# Antibody Fv variants against a Streptomyces acyl carrier protein

Target, an acyl carrier protein from an unclassified Streptomyces: MTMIANIDDLRAQIAGALEVEPEEVADEAHFTEELDFDSLMLLEVATRVEKKYGIPVDDVLVSGAQSLAELHAFVVSKTADESAA

Starting Fv, numbered sequentially along each chain: VH: DVQLQESGPSLVKPSQTLSLTCSVTGDSDDILFYSWIRKFPGNRLEYMGYVTSSGLTLYNPSLKSRISITRDTSKNQYYLDLNSVTTEDTATYYCANSKLSYWGQGTLVTVSA VL: DIVLTQSPATLSVTPGNSVSLSCRASQSRKRRLHWYQQKSHESPRLLIKAASTLMSGIPSRFSGSGSGTDFTLSINSVETEDFGMYFCQQGSDLPLTFGGGTKLEIK

Computed backbone of the complex, before any changes:
């Protein structure tokens, strides 16, 4: 069973990877251009998403999500598809 | 605190496979995957690749046909295999955490006839 | 691959003086550049992440600046323990790449 993602839970995962407070991660902030993500931080976020929501790391990376809002939409879409199955 | 330590042979003959182990001790959920890096004589560093907790790997394209990085989660060990080595593969090999903030002590591997 | 060019290759300094080490990237890195110190017989140590964020436990005499293609590591009042190799590293594009290093040595 796959958990349905709460955007604030994802905010906490991203903030953890960046080692900042969740309030510093705005929904629309661009990961690489505004939040200074590097490729290992993106991999770390993807790994945290896999651990929490069961979505394979490769799928998260291929999604191309560049913000918290985009990542949340992707995770919700993936978890909704599996729930419908 | 988390500690990483590399182990394996210090001398490998050309054309053989270089095999190294990274042993991780300490308890930390902060380490989600492990990387291998090597430092050549002359102080040039090269990132070799990683393996994640779920077994996903990524390799430096310069090594892709020769490199394999694997893990044994029950032993908390991570492995590097580098096939068909030449003297150009002589280097100090390091394993490191996902943030490259914890590095092992490094192990010198010499490739020589 | 992203090429990082460090200069100078060797920097000789008398303890107490201040120095700056340069790292130039072949493409813009914004702030996704990191600095490491490696002393003789030791492993690399992460000093500064994301161009300017000093890691916990690193003395405040170390600082980083820059964005885009030009980055600088500064050491105010160099101490004898600071001698060794310094590397910059970029993490934006795979494979991750390091600069060729600057050796900081006693004058």
């Amino acid at each position: 069973m796959t958990m349905i993602a709460n955007i604030d839970d994802l905010r906490a995962q991203i903030a953890g990877a960046l080692e900042v407070e969740p309030e510093e991660v705005a929904d629309e902030a661009h990961f690489t251009e505004e939040l200074d993500f590097d490729s290992l931080m993106l991999l770390e976020v993807a790994t945290r998403v896999e651990k929490k929501y069961g979505i394979p790391v490769d799928d998260v990376l291929v999604s191309g999500a560049q913000s918290l809002a985009e990542l949340h939409a992707f995770v919700v879409s993936k978890t909704a598809d599996e729930s419908a199955a | 605190d988390v500690q990483l330590q590399e182990s394996g042979p210090s001398l490998v003959k050309p054309s053989q496979t270089l095999s190294l182990t990274c042993s991780v001790t300490g308890d930390s959920d902060d380490i989600l995957f492990y990387s291998w890096i090597r430092k050549f004589p002359g102080n040039r560093l090269e990132y070799m690749g990683y393996v994640t907790s779920s077994g996903l790997t990524l390799y430096n394209p310069s090594l892709k046909s020769r490199i394999s990085i694997t893990r044994d989660t029950s032993k908390n060990q991570y492995y590097l295999d580098l096939n068909s080595v030449t003297t150009e593969d002589t280097a100090t090999y390091y394993c490191a955490n996902s943030k490259l903030s914890y590095w092992g002590q490094g192990t010198l591997v010499t490739v020589s006839a | 691959d992203i090429v990082l060019t460090q200069s100078p290759a060797t920097l000789s300094v008398t303890p107490g003086n201040s120095v700056s080490l340069s790292c130039r990237a072949s493409q813009s890195r914004k702030r996704r550049l990191h600095w490491y110190q490696q002393k003789s017989h030791e492993s690399p140590r992460l000093l500064i992440k994301a161009a300017s964020t000093l890691m916990s436990g690193i003395p405040s005499r170390f600082s980083g600046s820059g964005s885009g293609t030009d980055f600088t590591l500064s050491i105010n009042s160099v101490e004898t323990e600071d001698f060794g190799m310094y590397f910059c590293q970029q993490g934006s594009d795979l494979p991750l790449t390091f600069g060729g290093g600057t050796k900081l040595e006693i004058k």

All structures and binding effects here are computed predictions, untested by experiment.

## 1. Heavy-chain F33L and L56I, light-chain G91V

Heavy-chain F33 (CDR-H1) lay against target L40, L43 and E44, and L56 (CDR-H2) against target V57. Light-chain G91 (CDR-L3) hydrogen-bonded through its backbone to target S39. The swaps were predicted to be damaging. No reliable pose emerged, leaving the cause unclear.

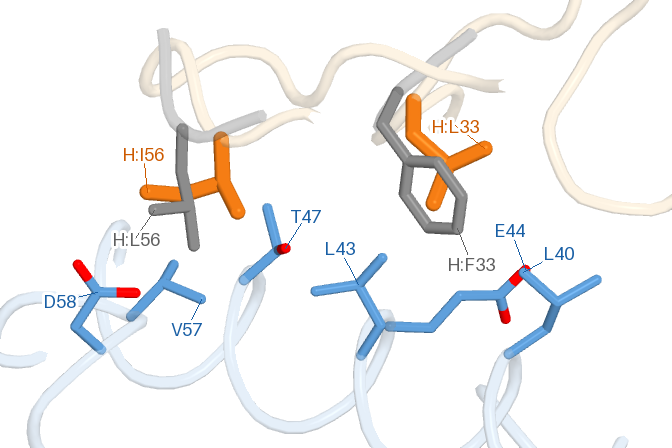
Heavy-chain F33L and L56I near target L40, L43, E44 and V57, with old side chains gray, new ones orange and target residues blue. Here and below, any dashes link polar atoms that lie close in one sampled model; only those that persist from model to model count as bonds in the text.

## 2. Heavy-chain K99H, light-chain K49R

Heavy-chain K99 (CDR-H3) touched target E19 and formed a salt bridge with E44, close to the like-charged R48. Light-chain framework K49 grazed target L18 and E19. Computed binding held level, and the baseline stayed. H99 hydrogen-bonded to target E44 and the A17 backbone, and both new residues met target M41, perhaps offsetting the lost salt bridge.

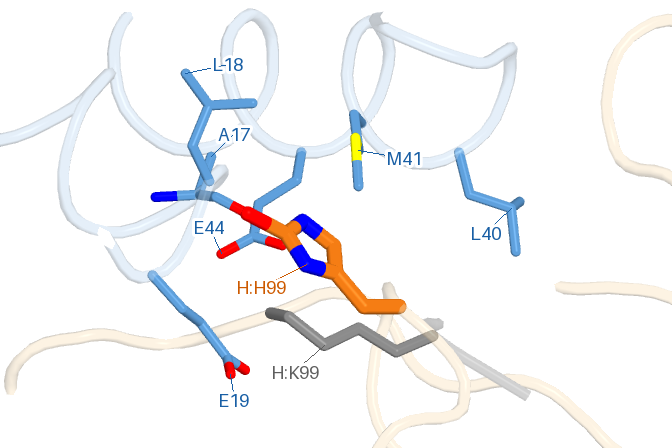
Heavy-chain K99H with target A17, E19, M41 and E44.

## 3. Heavy-chain F33Y and T52I

Both old residues contacted target L43, with F33 also covering L40 and E44. This variant came out behind in the prediction. Its placement was uncertain, so contacts could not explain the result.

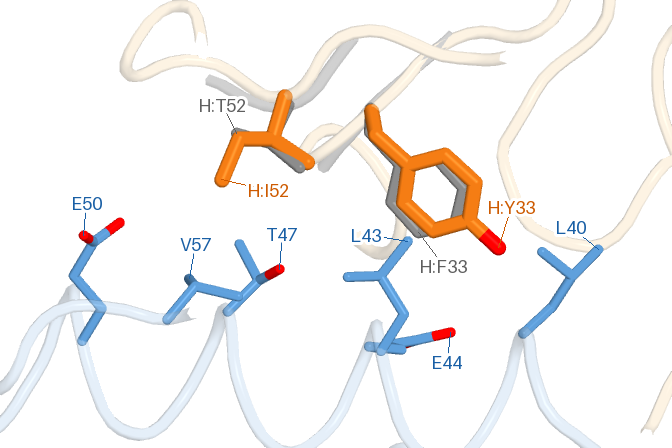
Heavy-chain F33Y and T52I, laid onto the earlier pose, near target L40, L43, E44 and T47.

## 4. Heavy-chain L32Y, light-chain G91A and L96V

Heavy-chain L32 rested on target T47 and R48. Light-chain G91 bonded to target S39, and L96 touched L40. The model judged the variant more likely to bind, making it the baseline.

Y32 reached target E44 and K51 as well and hydrogen-bonded to R48. A91 kept the S39 bonds while adding contact with target D38 and L40, and V96 still met L40. Light-chain S92 also gained a backbone bond to target S39. Fuller packing probably helped, though no swap was tested alone.

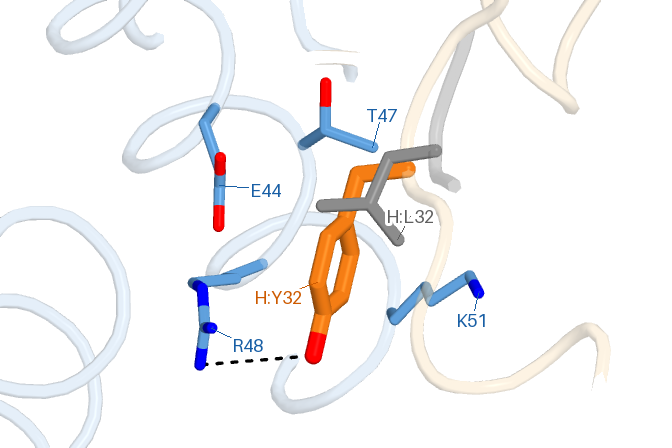
Heavy-chain L32Y with target E44, T47, R48 and K51.

## 5. Light-chain R32F and A91N

R32 (CDR-L1) hydrogen-bonded to the backbone of target T32 and F37, while A91 sat against target D38, S39 and L40. Computed binding went down, and the swaps were dropped. F32 still lay along target D36 to D38 but made no hydrogen bonds. N91 gained one to target D38 and lost one to S39. The lost bonds may have outweighed the gain.

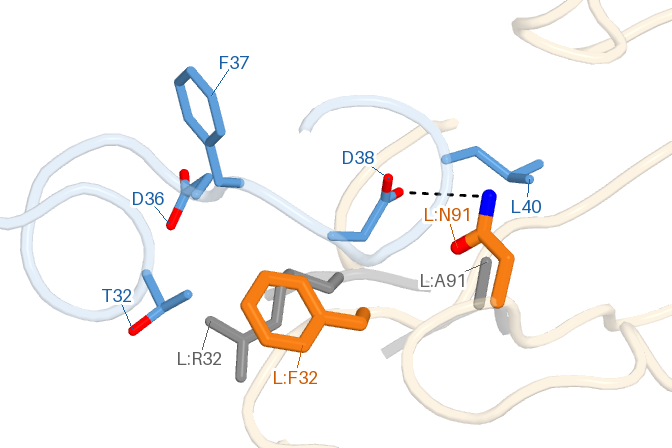
Light-chain R32F and A91N with target T32, F37, D38 and L40.

## 6. Heavy-chain S53D, light-chain R32Y

Heavy-chain S53 had no lasting target contact, whereas light-chain R32 bonded to the target's T32 and F37 backbone. The pair was predicted to be tolerated, without displacing the baseline. D53 also stayed clear of the target. Light-chain Y32 kept the T32 bond, suggesting that another hydrogen-bond donor could replace arginine.

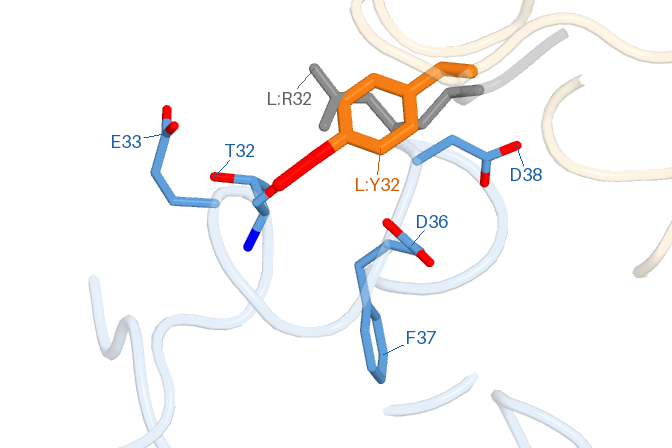
Light-chain R32Y with target T32, D36 and F37.

## 7. Heavy-chain S54Q, light-chain A91D

Heavy-chain S54 (CDR-H2) hydrogen-bonded to target E50, and light-chain A91 touched target D38, S39 and L40. The variant was much less likely to bind, by the model. No dependable pose was found, but an aspartate beside target D38 could have been repelled.

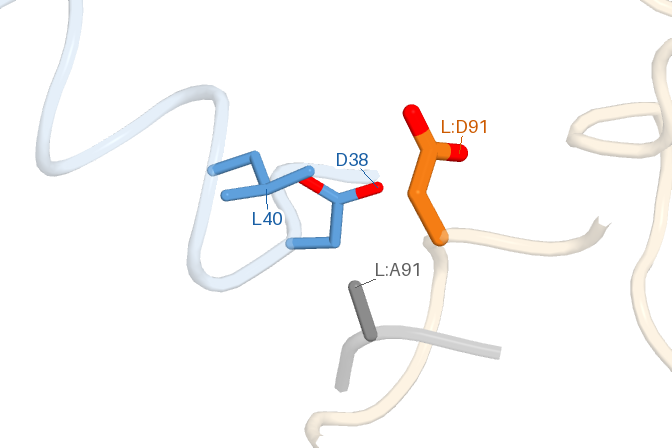
Light-chain A91D with target D38 and L40.

## 8. Heavy-chain F33Y and S54A

F33 covered target L40, L43 and E44, and S54 bonded to target E50. The prediction put this variant far behind. Y33 hydrogen-bonded to the target's L40 backbone, but A54 only brushed E50, and heavy-chain Y32 lost its bond to target R48. Removing the serine hydroxyl or adding one beside hydrophobic residues could each have been costly.

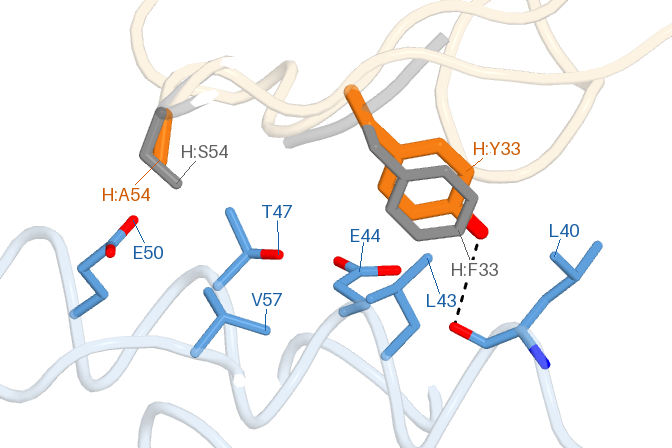
Heavy-chain F33Y and S54A with target L40, L43, E44 and E50.

## 9. Heavy-chain Y32S and L56R

Y32 spanned target E44, T47, R48 and K51, while L56 touched target V57. Computed binding was about unchanged, so the baseline remained. S32 merely grazed target T47, but R56 kept V57 and formed a salt bridge with D58. Heavy-chain S98 gained a bond to target E44. Gains and losses may have cancelled.

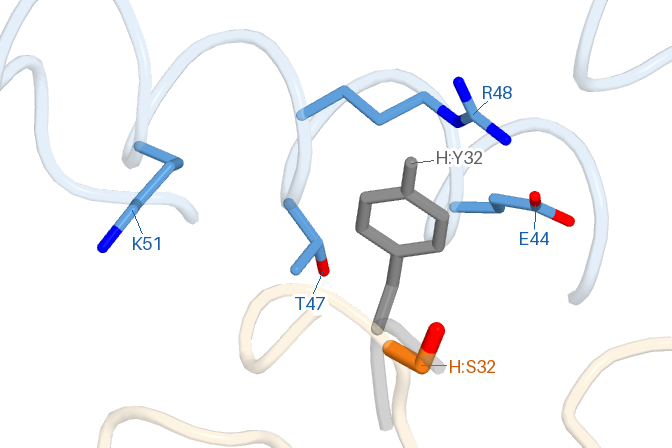
Heavy-chain Y32S with target E44, T47, R48 and K51.

## 10. Heavy-chain F33R and Y50D

Both aromatic residues leaned on target L43, and F33 also on L40 and E44. The swaps were predicted to be severely damaging. The pose shifted: R33 paired with target D38, D50 scarcely reached L40, and the binder lost contacts with target T47, E50 and V57. Charged groups probably suited the leucine patch poorly.

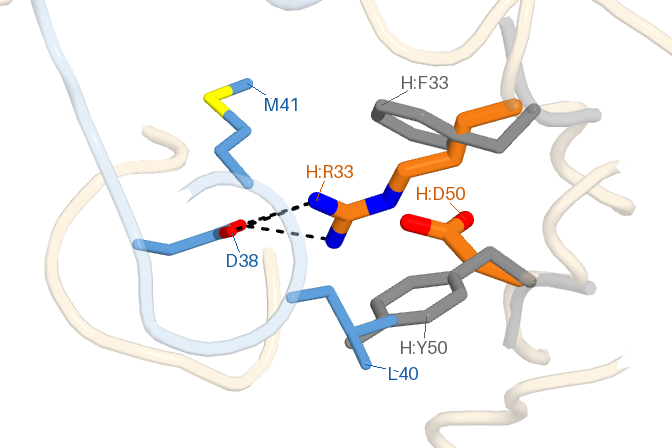
Heavy-chain F33R and Y50D near target D38, L40 and M41, with the old binder laid onto the new pose.

## 11. Heavy-chain Y50F, light-chain R32N

Heavy-chain Y50 touched target L43, and light-chain R32 bonded to the target's T32 and F37 backbone. This variant came out ahead in the prediction and became the baseline.

F50 kept target L43, and N32 kept the F37 bond and D38 contact. In the heavy chain, Y32 left target T47 and R48, while D30, I31 and S98 picked up target K51, R48 and E44, respectively. Shedding a hydroxyl near leucine, or using a less flexible donor, may have helped, but the contacts did not settle which.

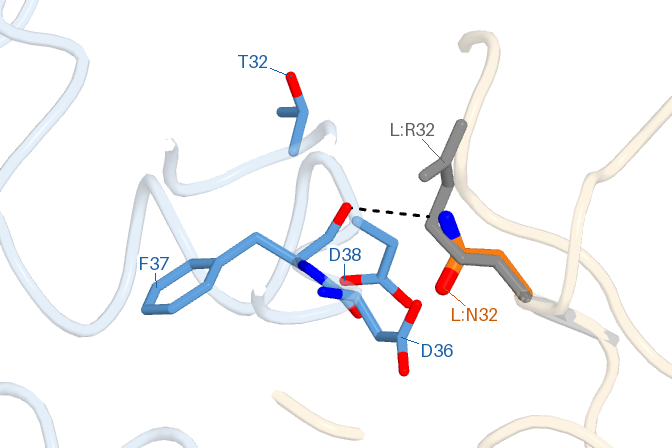
Light-chain R32N with target T32, D36, F37 and D38.

## 12. Heavy-chain I31F and F33Y, light-chain A91V

Heavy-chain I31 touched target R48, F33 covered L40, L43 and E44, and light-chain A91 met target D38 to L40. Computed binding went down sharply. F31 made no lasting contact, while Y33 and V91 kept their positions' partners, so the contacts explained little. All three variants carrying F33Y fared worse in the prediction, which cast suspicion on the hydroxyl without isolating it.

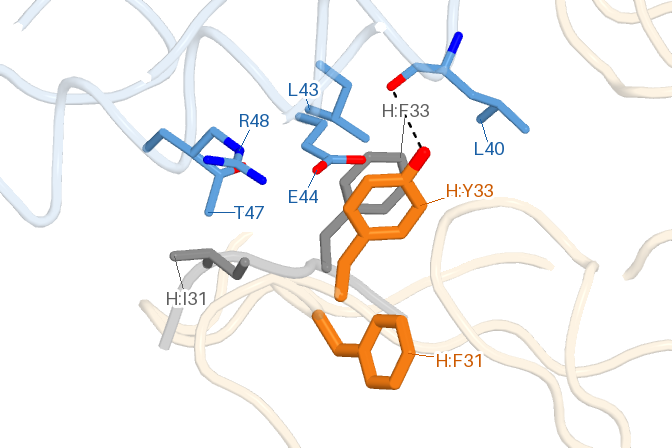
Heavy-chain I31F and F33Y with target L40, L43, E44 and R48.

## 13. Heavy-chain S54R, light-chain L94D

Heavy-chain S54 bonded to target E50, and light-chain L94 (CDR-L3) rested on target S39. By the model, the variant was less likely to bind than the baseline. R54 formed a salt bridge with target E50, but D94 nearly lost S39. The bridge may have been a poor substitute for serine's short bond, or D94 may have been disfavored near the acidic target.

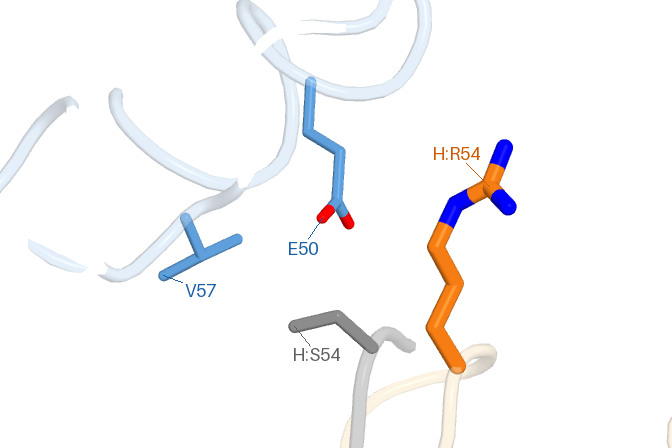
Heavy-chain S54R with target E50 and V57.

## 14. Heavy-chain D29S and D30G, light-chain S92N

Heavy-chain D29 grazed target K51 and D30 lay against it, while light-chain S92 bonded through its backbone to target S39. The swaps were predicted to be tolerated but brought no gain, and were not kept. S29 and G30 made only glancing contacts, and light-chain N32 added a bond to target D36. N92 retained the S39 bond, presumably because it needed no particular side chain.

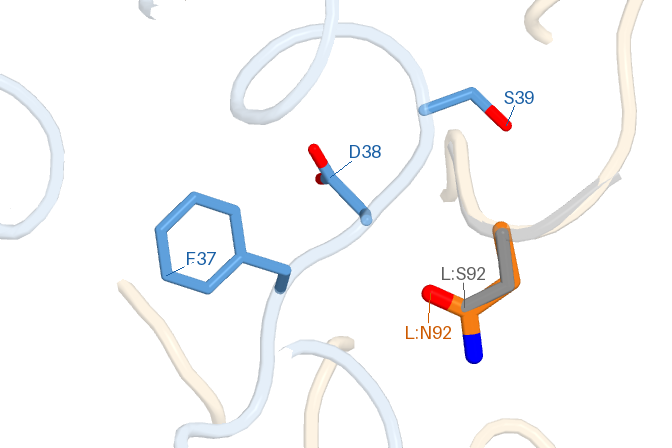
Light-chain S92N with target F37, D38 and S39.

## 15. Heavy-chain Y32F and S54L, light-chain R31G

Heavy-chain Y32 touched target E44, S54 bonded to E50, and light-chain R31 formed a salt bridge with target D36. The variant fell far behind in the prediction. F32 spread over target E44, T47, R48 and K51, and L54 over T47 and E50, while G31 lost contact. The added packing apparently could not replace two polar interactions.

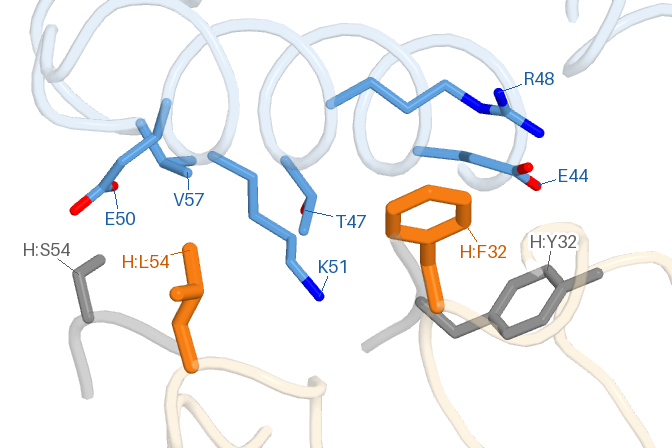
Heavy-chain Y32F and S54L with target E44, T47, R48, E50 and K51.

## 16. Heavy-chain L56K and L58G

L56 touched target V57, and L58, also in CDR-H2, had no lasting contact. The pair was predicted to be advantageous and was kept.

K56 retained target V57 and formed a salt bridge with D58, while G58 stayed clear. Heavy-chain Y32 regained target T47 and R48, as the contacts that D30, I31 and S98 had picked up faded. The bridge probably helped, consistent with R56 possibly offsetting Y32S in variant 9, though L58G may have contributed.

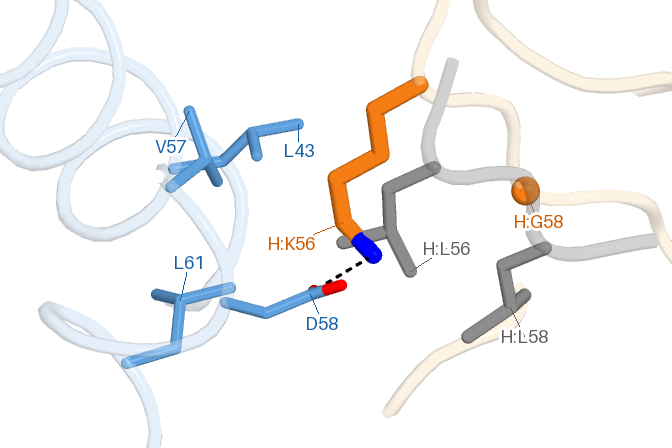
Heavy-chain L56K and L58G with target L43, V57, D58 and L61.

## Final design

Variant 16 was the best overall, with a confident modeled interface and computed binding far above the start. It carried heavy-chain L32Y, Y50F, L56K and L58G, and light-chain R32N, G91A and L96V.

Final sequence: VH: DVQLQESGPSLVKPSQTLSLTCSVTGDSDDIYFYSWIRKFPGNRLEYMGFVTSSGKTGYNPSLKSRISITRDTSKNQYYLDLNSVTTEDTATYYCANSKLSYWGQGTLVTVSA VL: DIVLTQSPATLSVTPGNSVSLSCRASQSRKRNLHWYQQKSHESPRLLIKAASTLMSGIPSRFSGSGSGTDFTLSINSVETEDFGMYFCQQASDLPVTFGGGTKLEIK

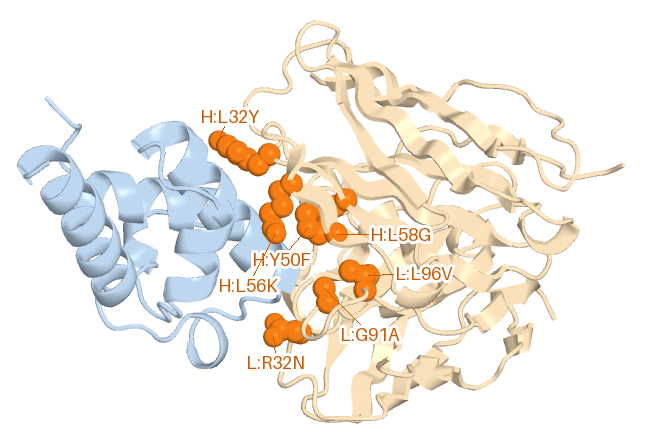
The final complex, with the target pale blue, the binder pale orange and side chains differing from the start as orange spheres.

## What the target wants

The predictions favored nonpolar cover for target L40 and L43, supplied by heavy-chain F33, F50 and L100 and light-chain A91 and V96. Around that patch, they favored partners for the target's acids: heavy-chain K56 for D58, K99 (or histidine) for E44 and S54 for E50, and light-chain R31 for D36, H34 for D38 and K49 for E19. Heavy-chain Y32 suited the target's E44 to R48 helix face. Light-chain 32 did best as a hydrogen-bond donor, with the backbone of 91 and 92 holding target S39.

The predictions argued against replacing heavy-chain F33 or S54, exceeding alanine's size at light-chain 91, or putting charges against the leucine patch. Swaps always came in groups, so these single-position preferences remain inferences.